The target is a Trm112 family protein from Planctomycetia.

Target sequence: MDDTFLAQLRCPLDPKREATLAREDQHLVCSRCNCRFPIKQGLPVLVPDEVELPPQTREVSQLPCQRAANREKNRK

Starting antibody Fv, numbered sequentially along each of VH and VL: VH: QVQLVQSGAEVKKPGSSVKVSCKASGGNTYNIVFSWVRQAPGQGLEWMGRIILIFGGTNYAQKFQGRVTITADESTSTAYMELSSLRSEDTAVYYCASWVTDESSGSALVHIWGQGTMVTVSS VL: DIQMTQSPSSLSASVGDRVTITCRASQGISNYLAWYQQKPGKAPKLLIYDASTLQTGVPSRFSGSGSGTDFTFTISSLQPEDIATYYCQQSKSVSKTFGGGTKVEIK

Here is the predicted structure of the unmutated complex.
């Protein structure tokens, strides 16, 4: 995986497309919401069916990426 | 070439805490996940936890939950692992590891380890 | 946590021998398995990830295979510089467990 390509990726669960992804072994992890997305055959799989929620999260609506976009808008 | 450089060896008494640092330097340190692994003398590798440098998201191994705290300083690209309530069985070499840019092979990511930090817990 | 059972715990072989090490996961981990080499007194080094993919700069005498629960690491022709302890690690779960290690020595 190329770091230039990785640097362009954003968490698909962040409507503002600001949350970056980092490599953790054979997953991409969202820097804001801690969701994991698999890397398959050298390519990231950034689709809803493949998202792995962090251990304390039961639903996508609870993720910081879903709330941080709304919170940032509400701050001013 | 990016390197992971750890803080020096420490000698601690039981019941105290230790904080080990790991700095990513010498190249592009964009978007790093720092993992922490320890190894007691003559024993195997044991995963402790990790932190995402940006925004500081952590995961810990259940064995260390409640005793380990991993933090990061984004401005210095440095992670810290703090282990509290130290016991003699916490005597180990503590390593950090990460996927980083390998400038010698273009912009591909490569997995590297820090040099290790010996922590000795003795009464 | 996913348990990783690595065998043998140690072995001795001659230069040029084929060496085989196995890892078994307590549950399916697809191909999320890595192999590390640790030479005496040194930090570990990643050799293989995704069960069979060599990291850049790793000699081709190292290989890996397997999927699901049973994995194999092979050195096709053992060299003197391959004296080390070898570890598998699963990365399927967030808590990434290692196997117990295999110490490889030259006869």
């Amino acid at each position: 995986m190329d770091d230039t390509f990785l640097a362009q990726l954003r968490c698909p669960l962040d409507p503002k497309r600001e949350a970056t992804l980092a490599r953790e072994d054979q997953h991409l992890v969202c820097s804001r919401c801690n969701c994991r997305f698999p890397i398959k055959q050298g390519l990231p799989v950034l689709v809803p069916d493949e998202v792995e929620l962090p251990p304390q999260t039961r639903e996508v609506s609870q993720l910081p990426c879903q709330r941080a976009a709304n919170r940032e808008k509400n701050r001013k | 070439q990016v390197q992971l450089v750890q803080s020096g060896a420490e000698v601690k008494k039981p019941g105290s805490s230790v904080k080990v640092s790991c700095k990513a330097s010498g190249g592009n340190t964009y978007n790093i996940v720092f993992s922490w692994v320890r190894q007691a003398p003559g024993q195997g590798l044991e995963w402790m936890g990790r932190i995402i440098l940006i925004f500081g998201g952590t995961n810990y191994a259940q064995k260390f939950q409640g005793r380990v705290t991993i933090t990061a300083d984004e401005s210095t690209s440095t992670a810290y692992m703090e282990l509290s309530s130290l016991r003699s069985e916490d005597t180990a070499v503590y390593y950090c590891a990460s996927w980083v840019t390998d400038e010698s092979s273009g912009s591909a990511l490569v997995h590297i380890w820090g040099q290790g930090t010996m922590v000795t817990v003795s009464s | 946590d996913i348990q990783m059972t690595q065998s043998p715990s140690s072995l001795s072989a001659s230069v040029g021998d084929r060496v085989t090490i196995t890892c078994r996961a307590s549950q399916g981990i697809s191909n999320y398995l890595a192999w590390y080499q640790q030479k005496p007194g040194k930090a570990p080094k990643l050799l293989i990830y995704d069960a069979s993919t060599l990291q850049t700069g790793v000699p081709s005498r190292f290989s890996g295979s397997g999927s699901g629960t049973d994995f194999t690491f092979t050195i096709s022709s053992l060299q003197p510089e391959d004296i080390a302890t070898y570890y598998c690690q699963q990365s399927k779960s967030v808590s990434k467990t290692f196997g117990g290690g295999t110490k490889v020595e030259i006869k």

Every structure and binding outcome here comes from computation rather than experiment.

## Step 1: VH R50T + VL S91E

The binder with VH R50T + VL S91E is predicted to underperform the parent sequence by a wide margin. In the parent, VH R50 in CDR-H2 forms a salt bridge with target E24 and a hydrogen bond with N34. VL S91 in CDR-L3 rests against target D25, and its backbone hydrogen-bonds to R36.

Threonine cannot supply arginine's charge or reach, and glutamate would put an acid beside an acid. Either could be responsible, and the variant has no reliable pose to tell us which.

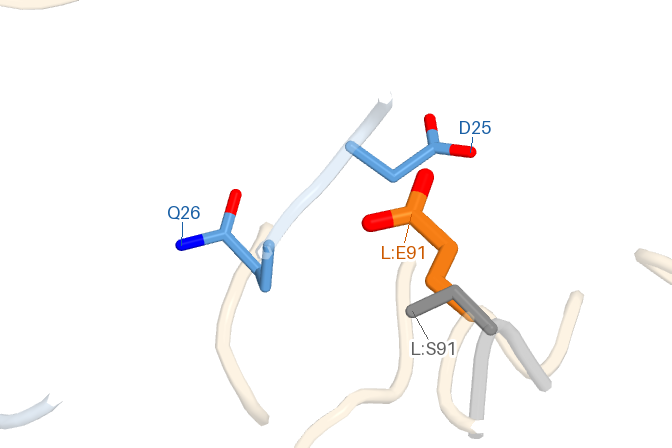
VL S91E near target D25 and Q26, overlaid on the parent pose, with the old side chain in gray, the new one in orange and target residues in blue. Here and below, any dashes link polar atoms that lie close in one sampled model; the discussion ignores those that don't recur across predictions.

## Step 2: VH I54S

VH I54S weakens predicted binding to the target. The CDR-H2 isoleucine lies against target S31, while the serine variant cannot be placed with confidence. A small polar side chain may offer too little nonpolar surface for this part of the loop.

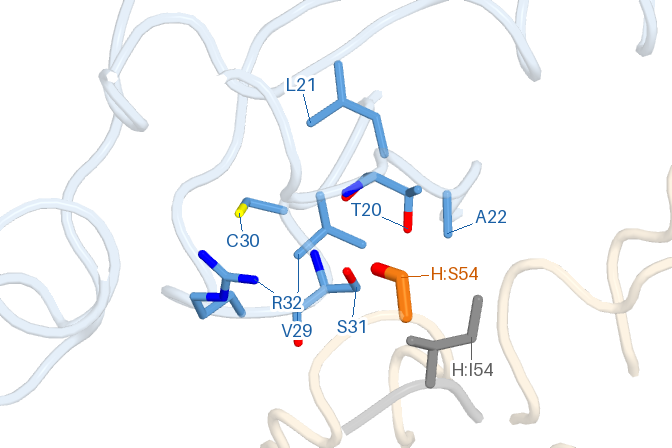
VH I54S overlaid on the parent pose, near target T20 to A22 and V29 to R32.

## Step 3: VL Y49R

The VL Y49R variant's computed binding falls far below the parent's. This framework tyrosine leans on target Q26. The variant's pose is uncertain, but trading a flat, rigid ring for a flexible, charged chain plausibly costs that fit.

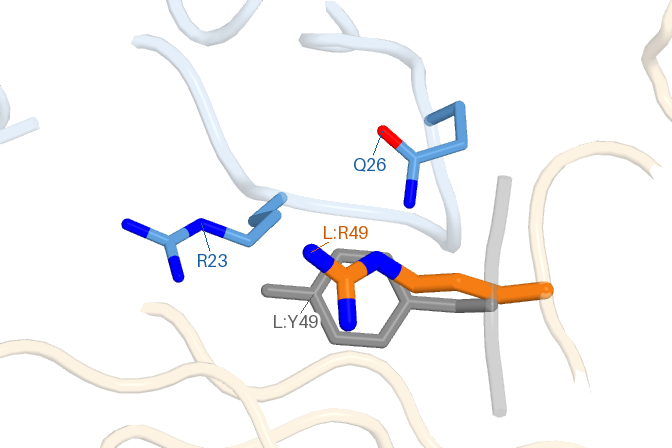
VL Y49R with target R23 and Q26.

## Step 4: VH I54S + VL V94E

The binder bearing VH I54S + VL V94E does much worse than the parent in the model, and no dependable pose emerges. The parent touches target S31 through VH I54 and target R36 through VL V94 in CDR-L3. Glutamate could in principle pair with that arginine, yet the drop is larger than with VH I54S alone, suggesting that the acid adds a cost.

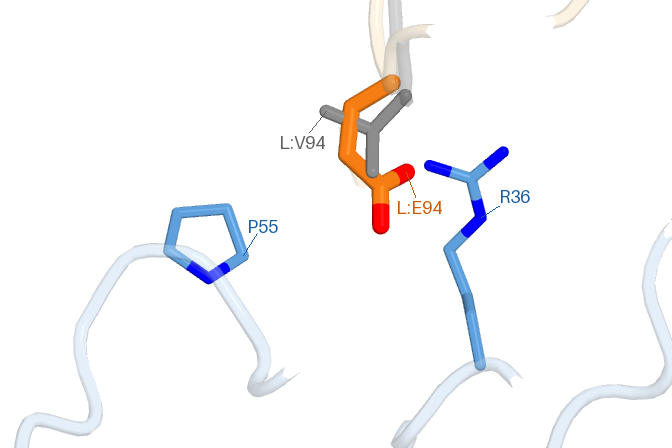
VL V94E overlaid on the parent pose, with target R36 and P55.

## Step 5: VH F55L

When VH F55L is introduced, predicted binding is sharply weakened. The CDR-H2 phenylalanine covers target S31 and R32, and the leucine variant has no clear pose. Since leucine is also hydrophobic, the ring's size and flat shape may be what matters.

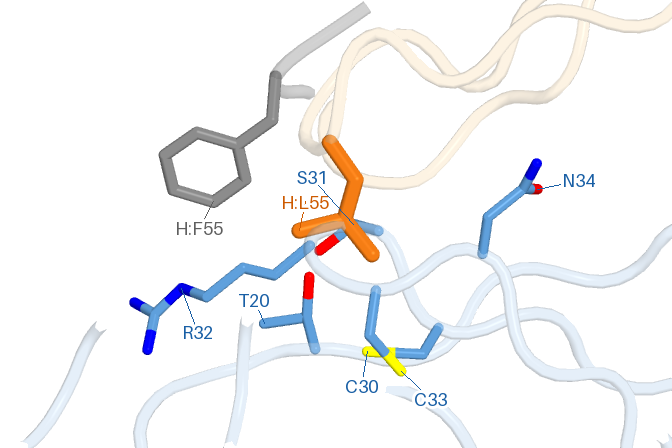
VH F55L overlaid on the parent pose, with target T20 and C30 to N34.

## Step 6: VL V94D

The binder with VL V94D is expected to underperform the parent. Valine's contact with target R36 gives way to an unresolved pose. Neither acid tried here helps, so this spot probably suits a nonpolar side chain better than a charge partner. The starting design remains the parent.

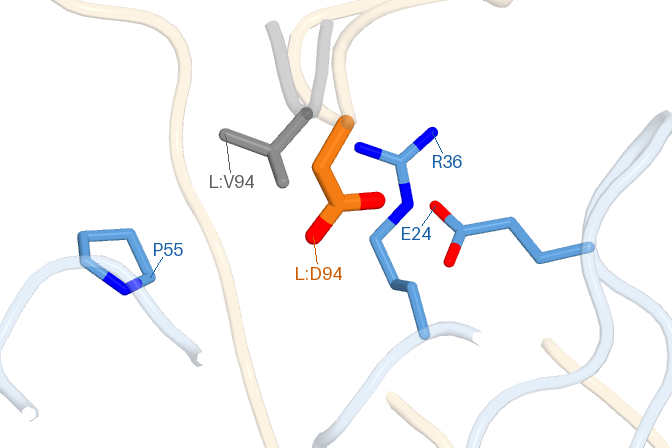
VL V94D overlaid on the parent pose, with target E24, R36 and P55.

## Step 7: VL D50G

VL D50G strengthens predicted binding, and the variant becomes the parent sequence. The CDR-L2 aspartate presses against target Q26 and hydrogen-bonds to it, whereas glycine only grazes it.

Other contacts shift too. The VH Y30 backbone gains a hydrogen bond to target D3, and VL V94 meets target P55. VH I54 loses its hold on target S31, and the hydrogen bonds from VH N31 to target L21 and from VL S91 to target R36 disappear. Removing an acid near the target's acidic E24 and D25 may let the binder settle better, though the contacts alone do not explain the gain.

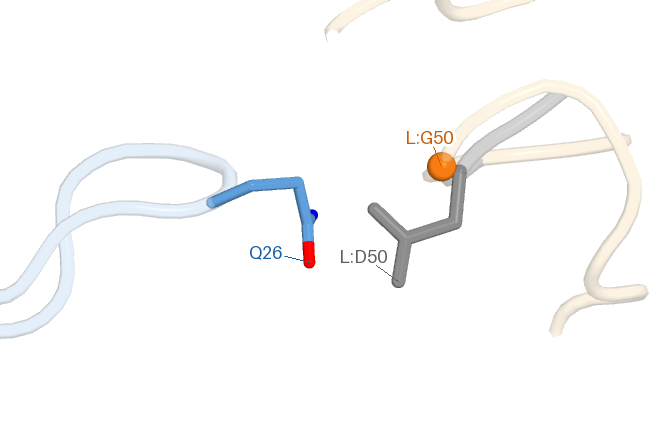
VL D50G with target Q26.

## Step 8: VH Y30R

The VH Y30R variant outperforms the parent in modelled binding and is carried forward. The CDR-H1 tyrosine touches target A7 and T20 and reaches D3 through a backbone hydrogen bond. Arginine gives up T20, keeps A7 and forms a salt bridge with D3, while VH I54 returns to target S31.

Arginine likely suits this target helix because its long stem can lie along the alanine while its tip pairs with the aspartate.

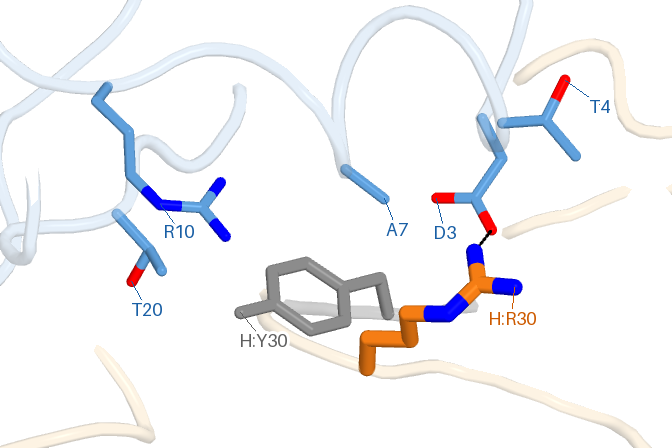
VH Y30R with target D3, T4, A7, R10 and T20.

## Step 9: VH L109R

The binder bearing VH L109R is predicted to fare far worse than the parent. The CDR-H3 leucine nestles among target M1, D3 and R23, with a backbone hydrogen bond to M1. Arginine keeps only R23, bringing positive charges together.

VH R30 also loses target D3 and A7, and VH S107 loses its backbone bond to D3. Repulsion from R23 probably unsettles the grip on the target's N-terminus.

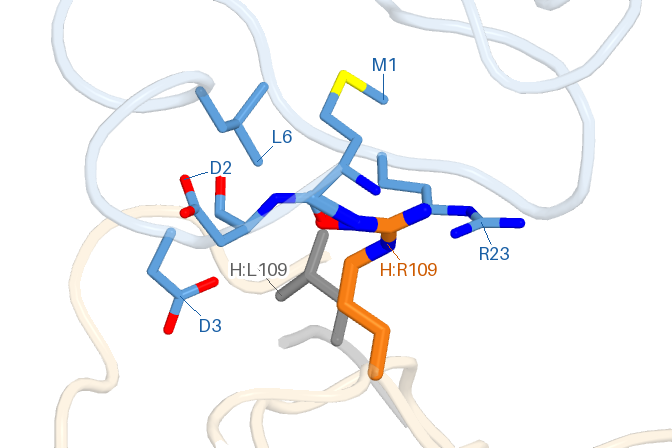
VH L109R with target M1, D2, D3, L6 and R23.

## Step 10: VH R50N + VH F55Q

When VH R50N + VH F55Q is introduced, computed binding drops steeply, leaving no trustworthy pose. Asparagine cannot reproduce the salt bridge to target E24, and glutamine lacks the ring that covers target S31 and R32. Both losses echo earlier steps, but their shares cannot be separated.

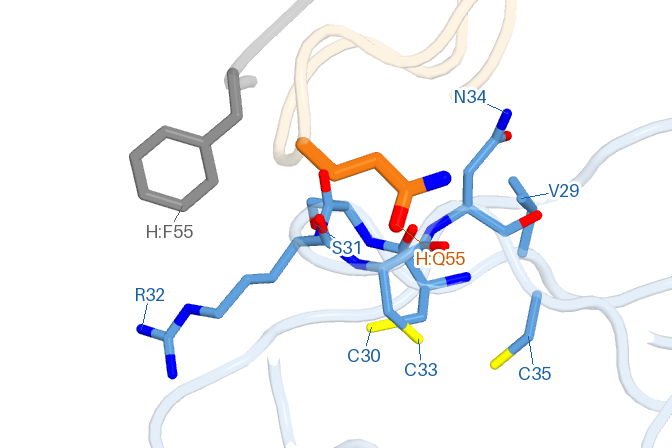
VH F55Q overlaid on the parent pose, with target V29 to C35.

## Step 11: VH I32P + VH A108S

The binder with VH I32P + VH A108S is predicted to outbind the parent, and both edits are kept. In CDR-H1, the isoleucine brushes target A22, and the proline makes no lasting target contact. In CDR-H3, alanine and serine alike only skim target M1 and D2. VH T101 even loses its hydrogen bond to target D3.

These contacts do not account for the improvement. Proline might stiffen its loop, or serine might suit an exposed site, but neither is tested alone.

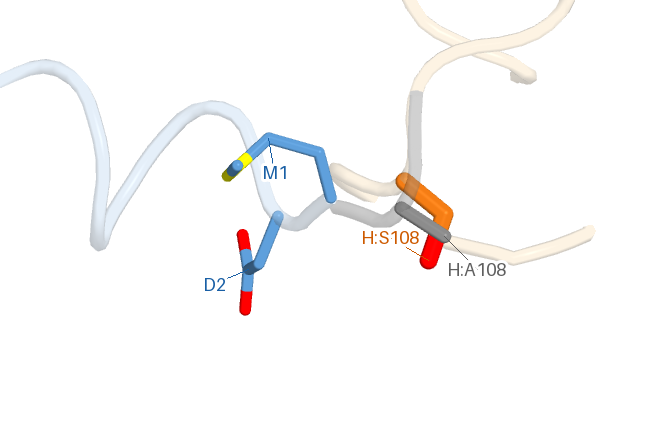
VH A108S with target M1 and D2.

## Step 12: VH W99D

VH W99D greatly weakens predicted binding. The CDR-H3 tryptophan lies across target R23 and D25 and hydrogen-bonds to D25. The variant's pose is unreliable, but aspartate would remove that broad surface and replace a hydrogen-bond donor with a negative charge beside an acid.

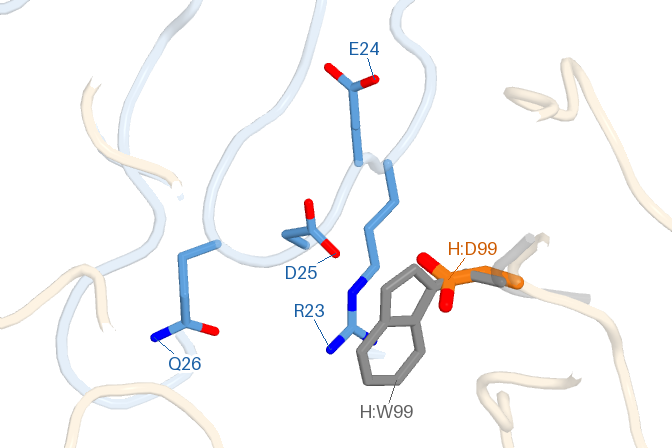
VH W99D with target R23, E24, D25 and Q26.

## Step 13: VH I54V

The VH I54V variant's modelled binding parallels the parent's, and the edit is not kept. Isoleucine is by now only lightly touching target S31, and valine sits more snugly against it. Given serine's earlier result, a branched nonpolar side chain seems to matter more than this particular contact.

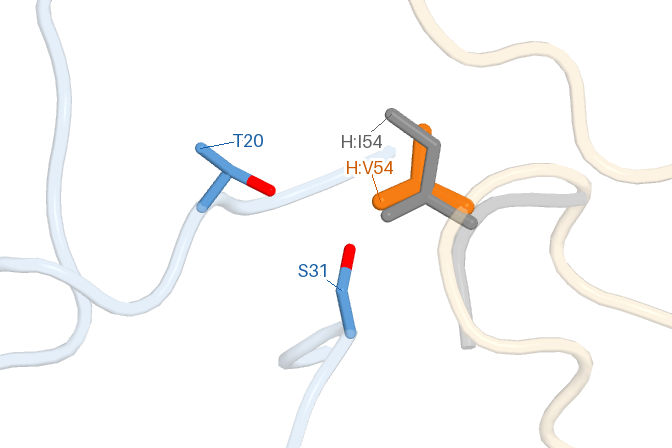
VH I54V with target T20 and S31.

## Step 14: VH S107R + VH L109Q

The binder bearing VH S107R + VH L109Q performs like the parent in the predictions, so the parent stays. VH R107 loses serine's hydrogen bond to target D2 but keeps the backbone bond to D3. VH Q109 keeps the backbone bond to target M1 and the contact with R23, exchanging D3 for L6. VH R30 and VH T101 both add contacts with target D3.

The preserved backbone bonds may explain the tolerance. Neutral glutamine also avoids the repulsion suspected for VH L109R, although the paired edits could be offsetting each other.

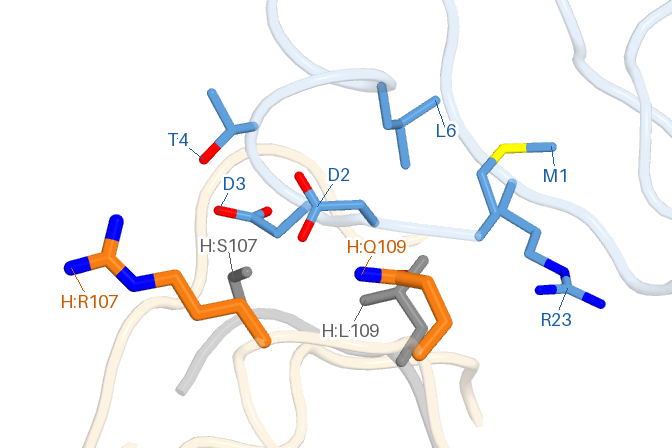
VH L109Q and VH S107R with target M1 to T4, L6 and R23.

## Step 15: VL Y49D

When VL Y49D is introduced, predicted binding is severely weakened. Aspartate keeps tyrosine's contact with target Q26, adds a hydrogen bond to it and forms a salt bridge with R23. Elsewhere, VL V94 regains target R36, and VH T58 loses a backbone hydrogen bond to target N34.

The new contacts look attractive and do not explain the drop. With both arginine and aspartate faring badly, the neutral ring probably provides a fit that charge cannot replace.

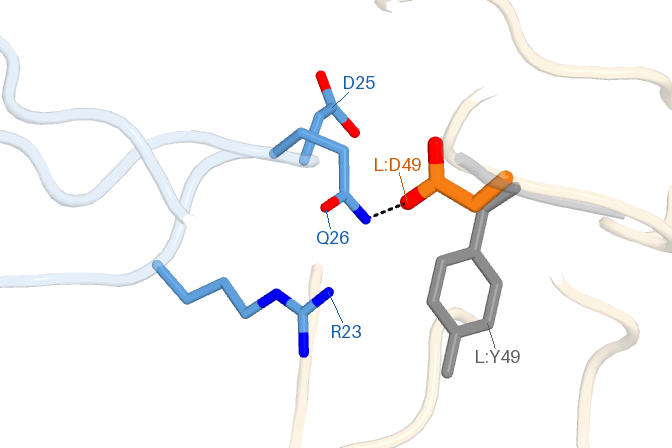
VL Y49D with target R23, D25 and Q26.

## What the target wants

The best design carries VH Y30R + VH I32P + VH A108S + VL D50G. It is predicted to bind far better than the start, with a confidently modelled interface.

Final sequence: VH: QVQLVQSGAEVKKPGSSVKVSCKASGGNTRNPVFSWVRQAPGQGLEWMGRIILIFGGTNYAQKFQGRVTITADESTSTAYMELSSLRSEDTAVYYCASWVTDESSGSSLVHIWGQGTMVTVSS VL: DIQMTQSPSSLSASVGDRVTITCRASQGISNYLAWYQQKPGKAPKLLIYGASTLQTGVPSRFSGSGSGTDFTFTISSLQPEDIATYYCQQSKSVSKTFGGGTKVEIK

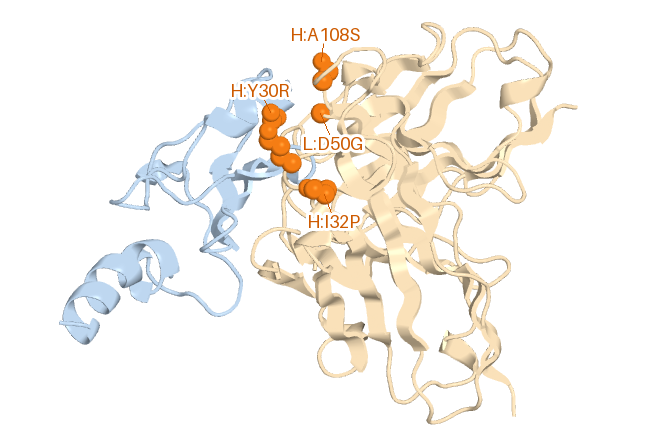
The final complex, with the target in pale blue, the binder in pale orange and side chains that differ from the start as orange spheres.

The predictions favor positive charge aimed at the target's acids: VH R30 at D3, VH R50 at E24, and VL K96 at E24 and D25. Of these, only VH R30 is supported by a single edit. They also favor keeping the rings of VH W99 over target R23 and D25, VH F55 at target S31, and VL Y49 at target Q26.

Nonpolar side chains are preferred at VH 54 and VL 94, and glycine beats aspartate at VL 50. VH 107 and VH 109 hold the target's N-terminus through their backbones and appear to allow some variation. VH P32 and VH S108 are favored as a pair, for reasons that remain unclear.

The predictions argue against arginine at VH 109, acids at VH 99 or VL 94, either charge at VL 49, and trading away an aromatic ring, even for a new salt bridge.